The target is the ribonuclease P protein component from Alphaproteobacteria.

Target sequence: MTEQALKLARITKRPDYLAVAGTRRKWVTPSFILQAMPGEGDSPPRAGFTVSKKVGKAVIRSRARRRLKEACRAILPQYGQAGWTYVLVGRPSSVEYDFVKMQADMKWALAKLHAGADLNSGKPQKTPQKSYKNRGNA

Starting minibinder sequence: QISQKEINKEMAQIAKSYYKDSKKELKTFIKENKGKLGEKKFKKIEQQWIDFIKEVKQDVKTFEKLSQ

Computed backbone of the complex, before any changes:
């Protein structure tokens, strides 16, 4: 009996990043922005990572990227949807934000984006994102 | 693999944490900014927090129901 979560695939090419951004489906958290592109089929969820210039110099951005990758590997295999593609955009607090809270924020963002994609009727209720952005600087 | 019921149960717990933390954040915002920020800007930010807290409180109820 196979008891494995979905595997997580990577995107690396600029057109894939542009396609996900082009959906304009995103959720902002204090430590990252999650963008999502709906998809079909049974293929593993795919993830890409980019880190905002606001985070810092290259070595600092690499640390932020690694932390986002680790959180994503912990969460997307079970909480992501097959066929979907995600991009995690780093924020200044990605570098040192509490890792357990980052994981919780990722689960929440996935739930909201999955529900938003399913309920796109042209007039969804928006969550105020400012409070999430401002919390990452503790 | 985690079931949708288990996911909804965890979402309820996360929503409860957001609710508690957001109420504390609103109290801190009021304490630190009342009378120091322009009245229009203060009221706008205060209302955004109030609206978020209401939404998250409803999310707790929604996810608890879905987790049953």
């Amino acid at each position: 009996m196979t008891e494995q979560a979905l595997k997580l695939a990577r995107i690396t090419k600029r057109p894939d990043y542009l396609a996900v951004a082009g959906t304009r489906r995103k959720w902002v958290t204090p430590s990252f922005i999650l963008q999502a592109m709906p998809g079909e089929g049974d293929s593993p969820p795919r993830a890409g990572f980019t880190v905002s210039k606001k985070v810092g110099k290259a070595v600092i951005r690499s640390r932020a990227r690694r932390r986002l990758k680790e959180a994503c590997r912990a969460i997307l295999p079970q909480y992501g949807q097959a066929g979907w593609t995600y991009v995690l955009v780093g924020r200044p607090s990605s570098v040192e934000y509490d890792f357990v809270k980052m994981q919780a924020d990722m689960k929440w963002a996935l739930a909201k984006l999955h529900a938003g994609a399913d309920l796109n009727s042209g007039k969804p209720q928006k969550t105020p994102q400012k409070s999430y952005k401002n919390r990452g600087n503790a | 693999q985690i079931s949708q019921k288990e996911i909804n149960k965890e979402m309820a717990q996360i929503a409860k944490s957001y609710y508690k933390d957001s109420k504390k954040e609103l109290k801190t915002f009021i304490k630190e900014n009342k009378g120091k920020l322009g009245e229009k800007k203060f009221k706008k930010i205060e209302q955004q927090w109030i609206d978020f807290i209401k939404e998250v409180k409803q999310d707790v109820k929604t996810f608890e129901k879905l987790s049953q």

All structures and binding outcomes described here come from computation, not from experimental measurement.

## Trial 1: Y18W and W49L

With binder mutations Y18W and W49L, predicted affinity is much lower than for the starting design, which remains the template (the best design so far). In the template, Y18 on helix 1 hydrogen-bonds to target D105 and rests against target W108, while W49 on helix 2 has no stable target contact. The variant cannot be placed reliably on the target. Losing the tyrosine hydroxyl may be responsible, although W49L could also contribute.

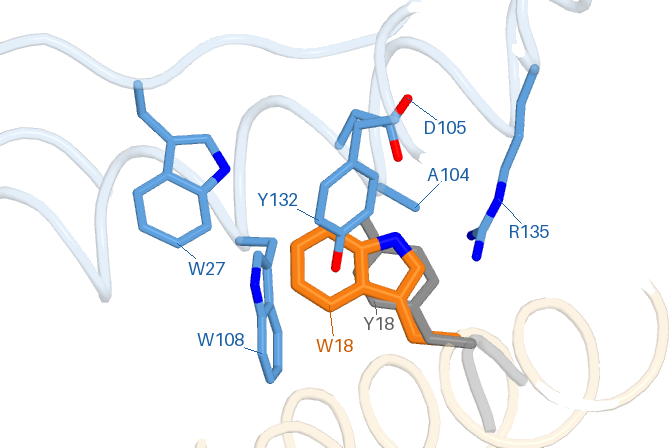
Y18W overlaid on the template pose near target D105 and W108, with the old side chain in gray, the new one in orange and target residues in blue. Throughout, dashed lines are the polar contacts of just the one model drawn; the discussion ignores those that don't recur across predictions.

## Trial 2: E10H and A15S

E10H together with A15S gives far lower predicted affinity, and neither is kept. Binder E10 forms a salt bridge with target K107 and a hydrogen bond with target Y79, and binder A15 lies against target W108. No dependable binding mode emerges after mutation. Histidine lacks the negative charge that complements lysine, and serine brings a polar group to a hydrophobic contact, so either could be at fault.

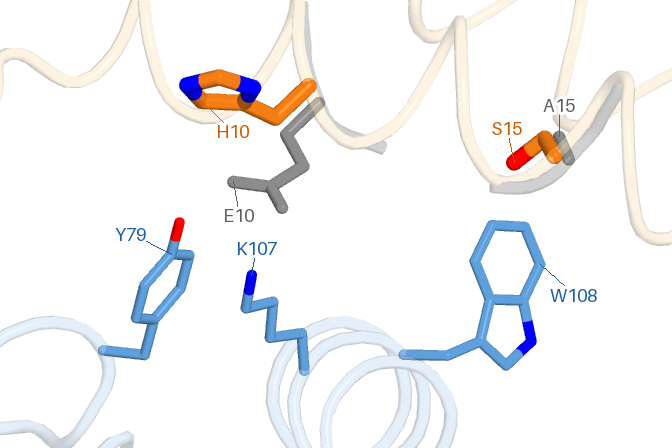
E10H and A15S overlaid on the template pose, with target Y79, K107 and W108.

## Trial 3: E55L and V56Y

The helix 2 mutations E55L and V56Y yield higher predicted affinity, and the variant becomes the template. Binder E55 only grazes target K112 and K126, and L55 has no consistent partner. V56 likewise has none, but Y56 reaches target W108. The binder also shifts, and its E25 gains a salt bridge with target K130. Added aromatic packing is a plausible source of the gain, though the mutations are not tested separately.

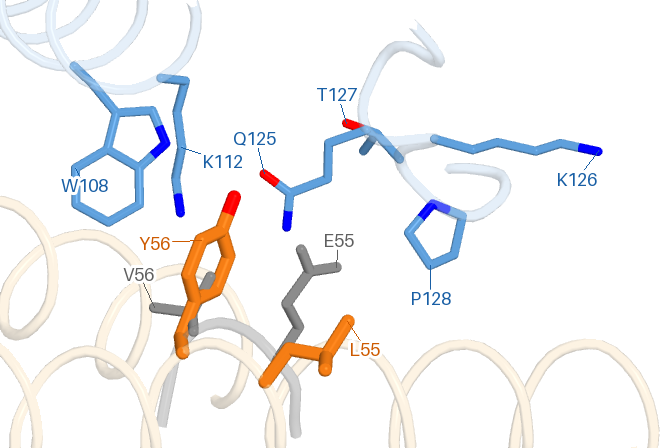
E55L and V56Y with target W108, K112 and Q125 through P128.

## Trial 4: D21L and Q48S

When D21L and Q48S are introduced, predicted affinity is much lower, so the template stands. Binder D21 makes only marginal contact with target K101, whereas binder Q48 sits against target P128. The variant's position on the target is uncertain. Serine may be too short to reach the proline, and leucine removes a charge near the lysine, but these modest contacts do not clearly explain so large a drop.

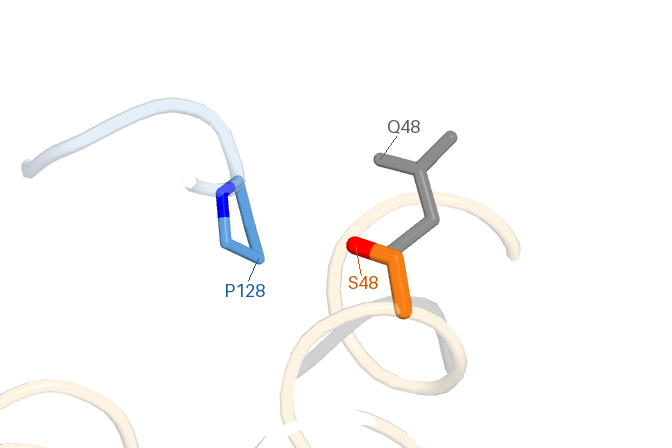
Q48S superimposed on the template pose beside target P128.

## Trial 5: M11K and F52L

The variant carrying M11K and F52L has far lower predicted affinity and is set aside. Binder M11 contacts target W108 and A111, and binder F52 lies along target loop residues Q125, T127 and P128. With both replaced, no convincing complex is predicted. Lysine probably fits poorly on the nonpolar patch because of its charge, and leucine may cover less of the loop than phenylalanine.

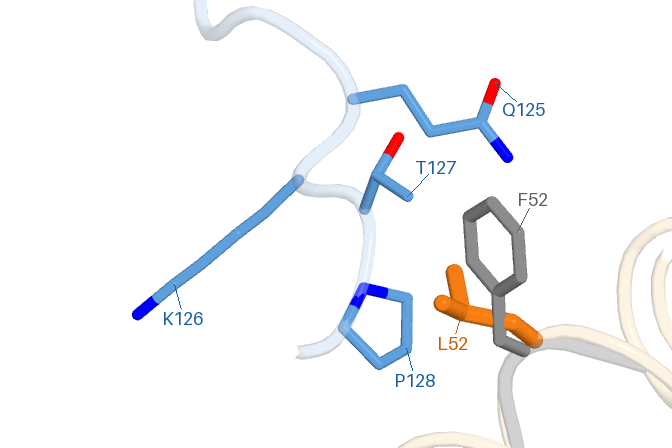
F52L overlaid on the template pose, alongside target Q125 through P128.

## Trial 6: I14V and F29D

Combining I14V with F29D makes predicted affinity much lower, and the template is retained. Binder I14 nestles among target A104, K107 and W108, while binder F29 has no persistent contact there. The variant has no well-defined placement. Valine, one carbon smaller, may leave a gap at the interface, and aspartate, a poor helix former, could destabilize helix 1.

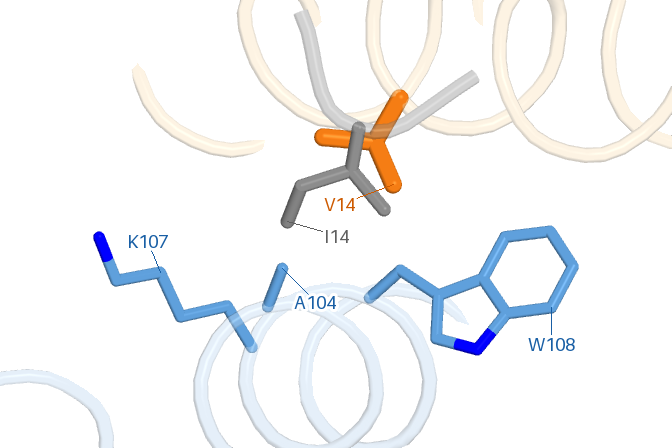
I14V among target A104, K107 and W108.

## Trial 7: E10Q and N33M

For E10Q with N33M, predicted affinity is far lower, and both are discarded. Binder E10 lies against target K107 and forms a salt bridge with it, whereas binder N33 has no regular partner on the target. Contacts cannot be assigned reliably in the variant. Glutamine preserves the approximate shape of glutamate without its charge, which suggests that the salt bridge matters, although N33M cannot be excluded.

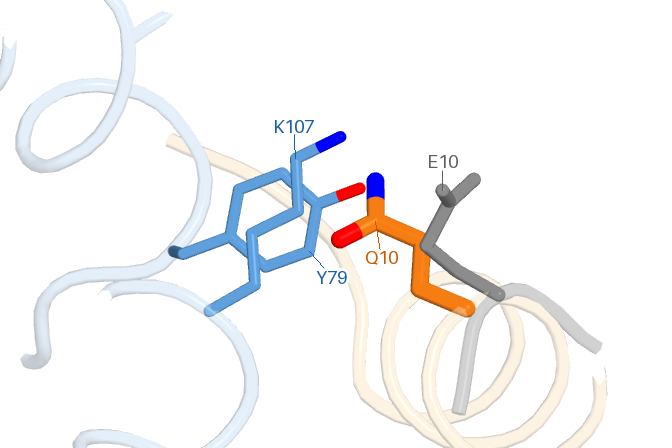
E10Q superimposed on the template pose, with target Y79 and K107.

## Trial 8: Q1Y and W49Y

Q1Y and W49Y lead to much lower predicted affinity, leaving the template as it is. Binder Q1 shares a main-chain hydrogen bond with target Q4, touches target L6 and hydrogen-bonds to the backbone of target G80. In this template, binder W49 meets target P128 and hydrogen-bonds to the backbone of target Q129. The variant lacks a trustworthy pose, perhaps because tyrosine cannot reproduce the hydrogen-bond geometry at one or both sites.

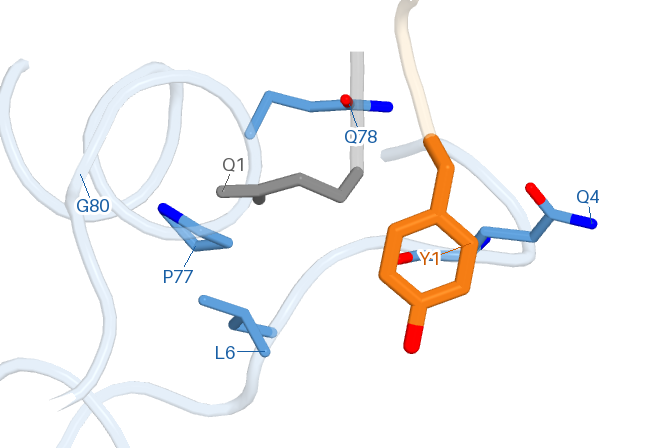
Q1Y overlaid on the template pose near target Q4, L6 and G80.

## Trial 9: A15Q

With A15Q alone, predicted affinity is far lower, and the mutation is dropped. The methyl group of binder A15 sits directly against target W108, and the glutamine variant finds no reliable docking arrangement. The loss can be assigned to this single position. Most likely there is too little room beside the indole ring for a long, polar side chain.

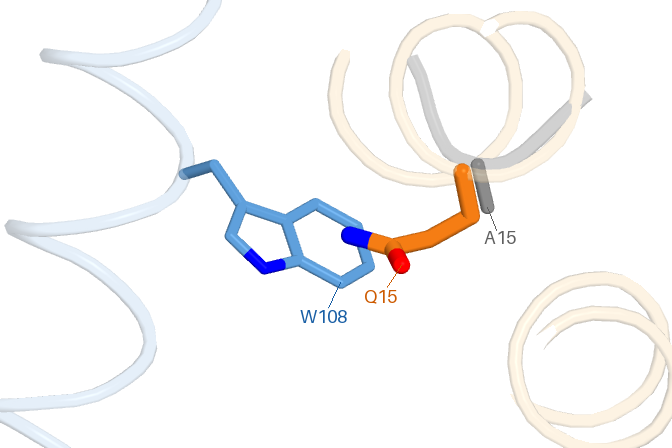
A15Q superimposed on the template pose next to target W108.

## Trial 10: E10Y and I45M

Pairing E10Y with I45M results in much lower predicted affinity, so neither is carried forward. Binder E10 pairs with target K107, while binder I45 only brushes target Q129. How the variant would sit on the target is unresolved. As with histidine and glutamine at position 10, loss of the negative charge is a reasonable explanation, though each comes with a second mutation.

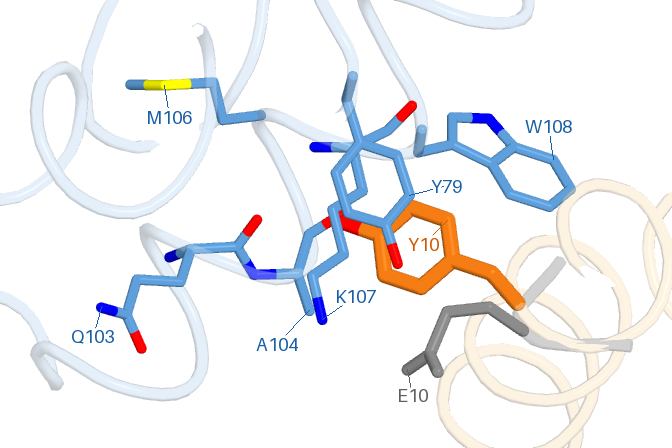
E10Y overlaid on the template pose, with target Y79, K107 and neighboring residues.

## Trial 11: E10D

The single mutation E10D gives higher predicted affinity and enters the template. Binder D10 keeps the salt bridge with target K107 and hydrogen-bonds to target Y79, a bond that E10 makes in the starting design but not in the preceding template. The pose adjusts, and binder E25 loses its salt bridge with target K130. The shorter side chain appears to hold the same charge in a better position between the tyrosine and the lysine.

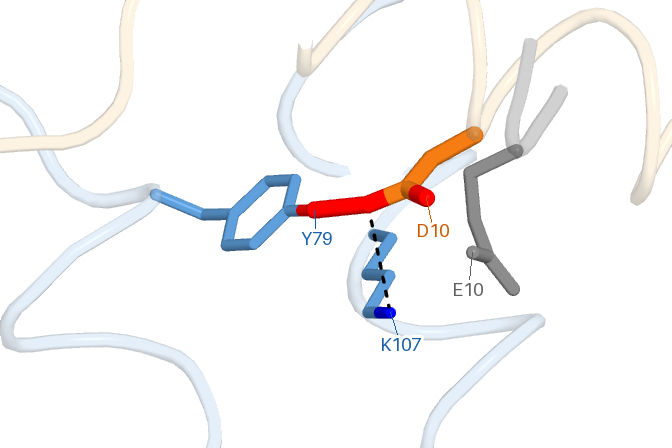
E10D with target Y79 and K107.

## Trial 12: D10Y and E25P

After D10Y and E25P, predicted affinity is far lower, and the template keeps D10 and E25. Binder D10 links target Y79 and K107, whereas binder E25 now has no lasting target contact. The variant yields no credible complex. Tyrosine cannot form the salt bridge, and proline may disrupt helix 1, so both mutations are plausible liabilities.

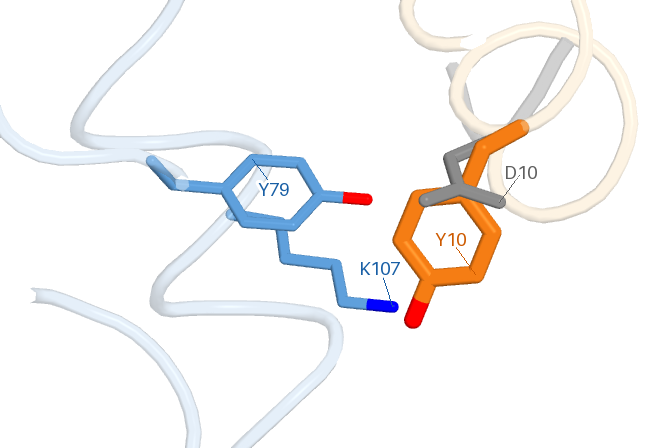
D10Y superimposed on the template pose beside target Y79 and K107.

## Trial 13: I14M and K41R

I14M plus K41R has much lower predicted affinity and is not adopted. Binder I14 fits against target A104, K107 and W108, and no firm placement is obtained for the variant. K41R conserves the charge at a binder position without sustained target contact, making I14M the likelier cause. Together with trial 6, this suggests that both the size and the branched shape of isoleucine matter.

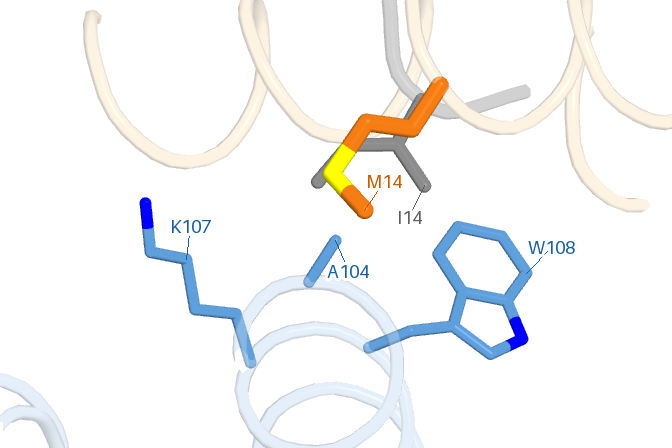
I14M with target A104, K107 and W108.

## Trial 14: E25M and D59N

With E25M and D59N, predicted affinity is far lower, and the template is unchanged. Binder E25 has no stable partner, while binder D59 leans on target W108. The variant's binding mode is undetermined. Asparagine should pack much like aspartate, so that contact alone does not explain the result. Charge may be involved, since D59 forms a salt bridge with target K112 in the starting design.

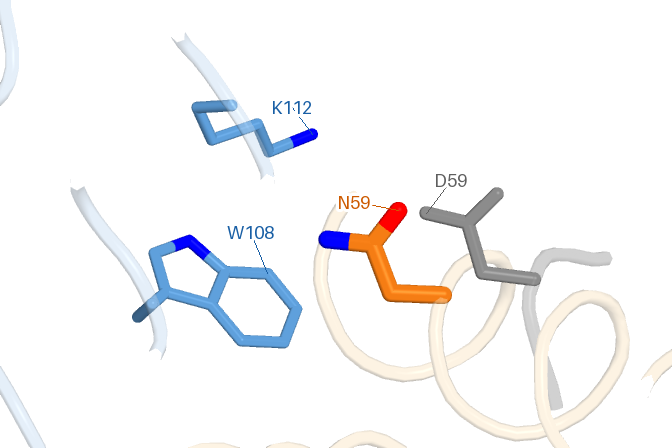
D59N near target W108 and K112.

## Trial 15: Y18Q and W49Y

Y18Q and W49Y together leave predicted affinity much lower, and both are rejected. Binder Y18 hydrogen-bonds to target D105 and contacts target W108, while binder W49 now only skims target T127. The variant cannot be positioned with confidence. Glutamine, like tryptophan in trial 1, probably cannot match the combination of a ring and a well-placed hydroxyl. Both trials also replace W49, however, so its loss is an alternative explanation.

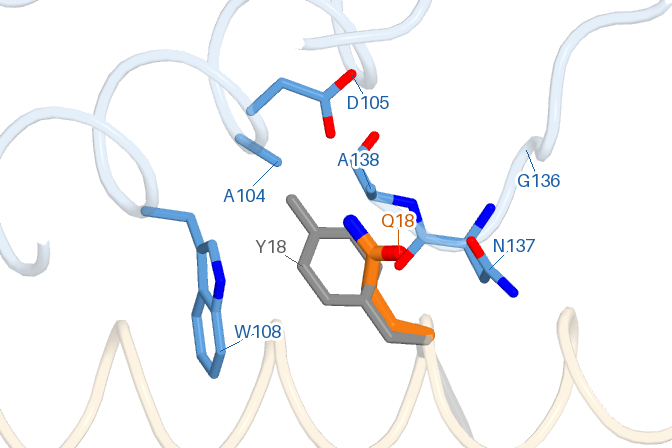
Y18Q overlaid on the template pose near target A104, D105 and W108.

## Trial 16: M11L and A15G

For M11L with A15G, predicted affinity is higher, and both mutations join the template. Binder L11 retains the contacts of M11 with target K107, W108 and A111, while G15 has only slight contact with target W108. The binder repositions, so that its D59 forms a salt bridge with target K112 and its F63 meets target A111. Leucine keeps the patch hydrophobic, and glycine may give the helices room to settle around the tryptophan, consistent with the A15Q result. Their separate contributions are unknown.

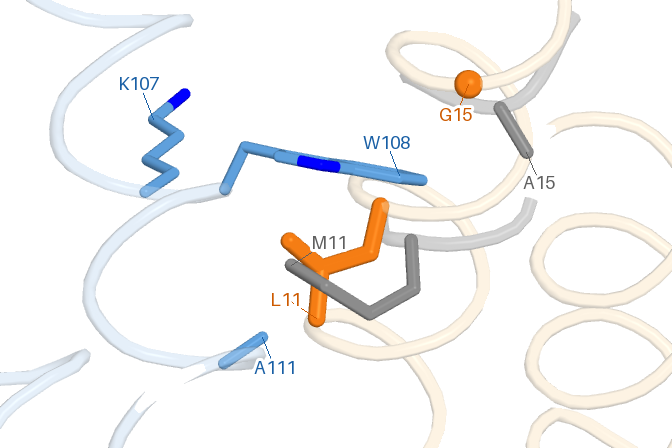
M11L and A15G with target K107, W108 and A111.

## Trial 17: I2L and L55W

I2L and L55W produce higher predicted affinity, and both are kept. Binder L2 rests on target Q78 and Y79, as I2 does, and adds a backbone hydrogen bond to Q78. Binder L55 scarcely reaches target N120, whereas W55 lies against target K123 and P124. As the pose shifts, binder E25, W49 and F52 gain contacts with target K130, Q129 and K126, respectively. The broad indole may help engage this loop, although I2L could share in the gain.

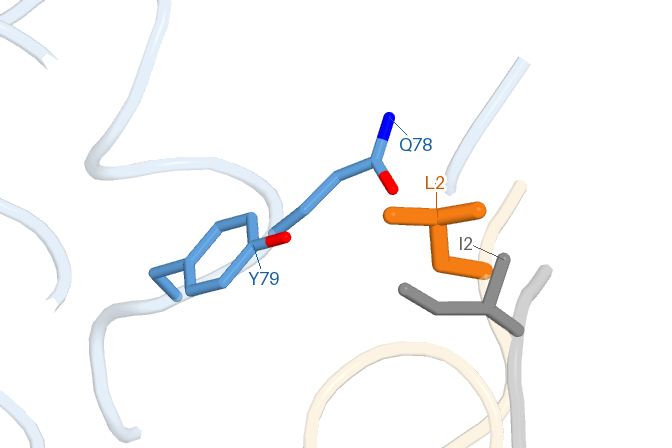
I2L beside target Q78 and Y79.

## Final design and target preferences

The variant from trial 17 is the best overall, with far higher predicted affinity than the starting design. It differs from the start by I2L, E10D, M11L, A15G, E55W and V56Y, and its interface is modelled with confidence.

Final sequence: QLSQKEINKDLAQIGKSYYKDSKKELKTFIKENKGKLGEKKFKKIEQQWIDFIKWYKQDVKTFEKLSQ

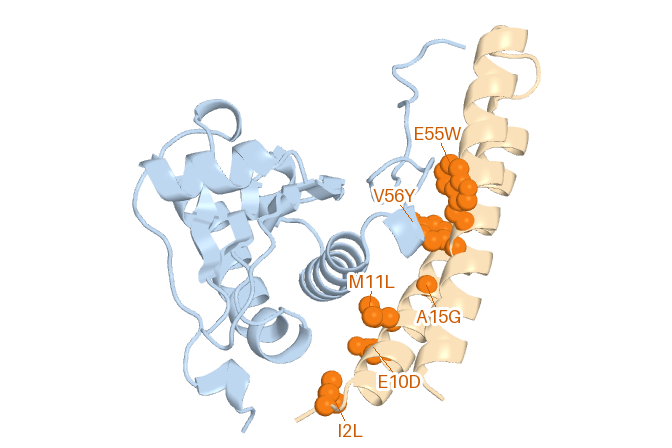
The whole final complex, with the target in pale blue, the binder in pale orange and side chains that differ from the start as orange spheres.

The predictions favor a binder that surrounds target W108, here with L11, I14 and Y18 from helix 1 and Y56, D59 and F63 from helix 2. The preferred side chains are aliphatic at binder position 11, isoleucine at 14, very small at 15, and aromatic at 18, 56 and 63.

Around this center, they favor polar partners: a short acid at binder position 10 for target Y79 and K107, a tyrosine hydroxyl at 18 for target D105, and an acid at 59 for target K112 and K123. On one flank, aliphatic binder residues L2 and I7 cover target Y79. On the other, aromatic binder residues F29, W49, F52 and W55 line the target loop from K123 to Y132.

The predictions disfavor a long polar residue at binder position 15, loss of the negative charge at 10 or 59, lysine at 11, valine or methionine at 14, and the tested replacements of Y18, W49 and F52. Only the benefit of E10D and the cost of A15Q rest on single mutations; the other preferences are inferred from paired mutations and modelled contacts.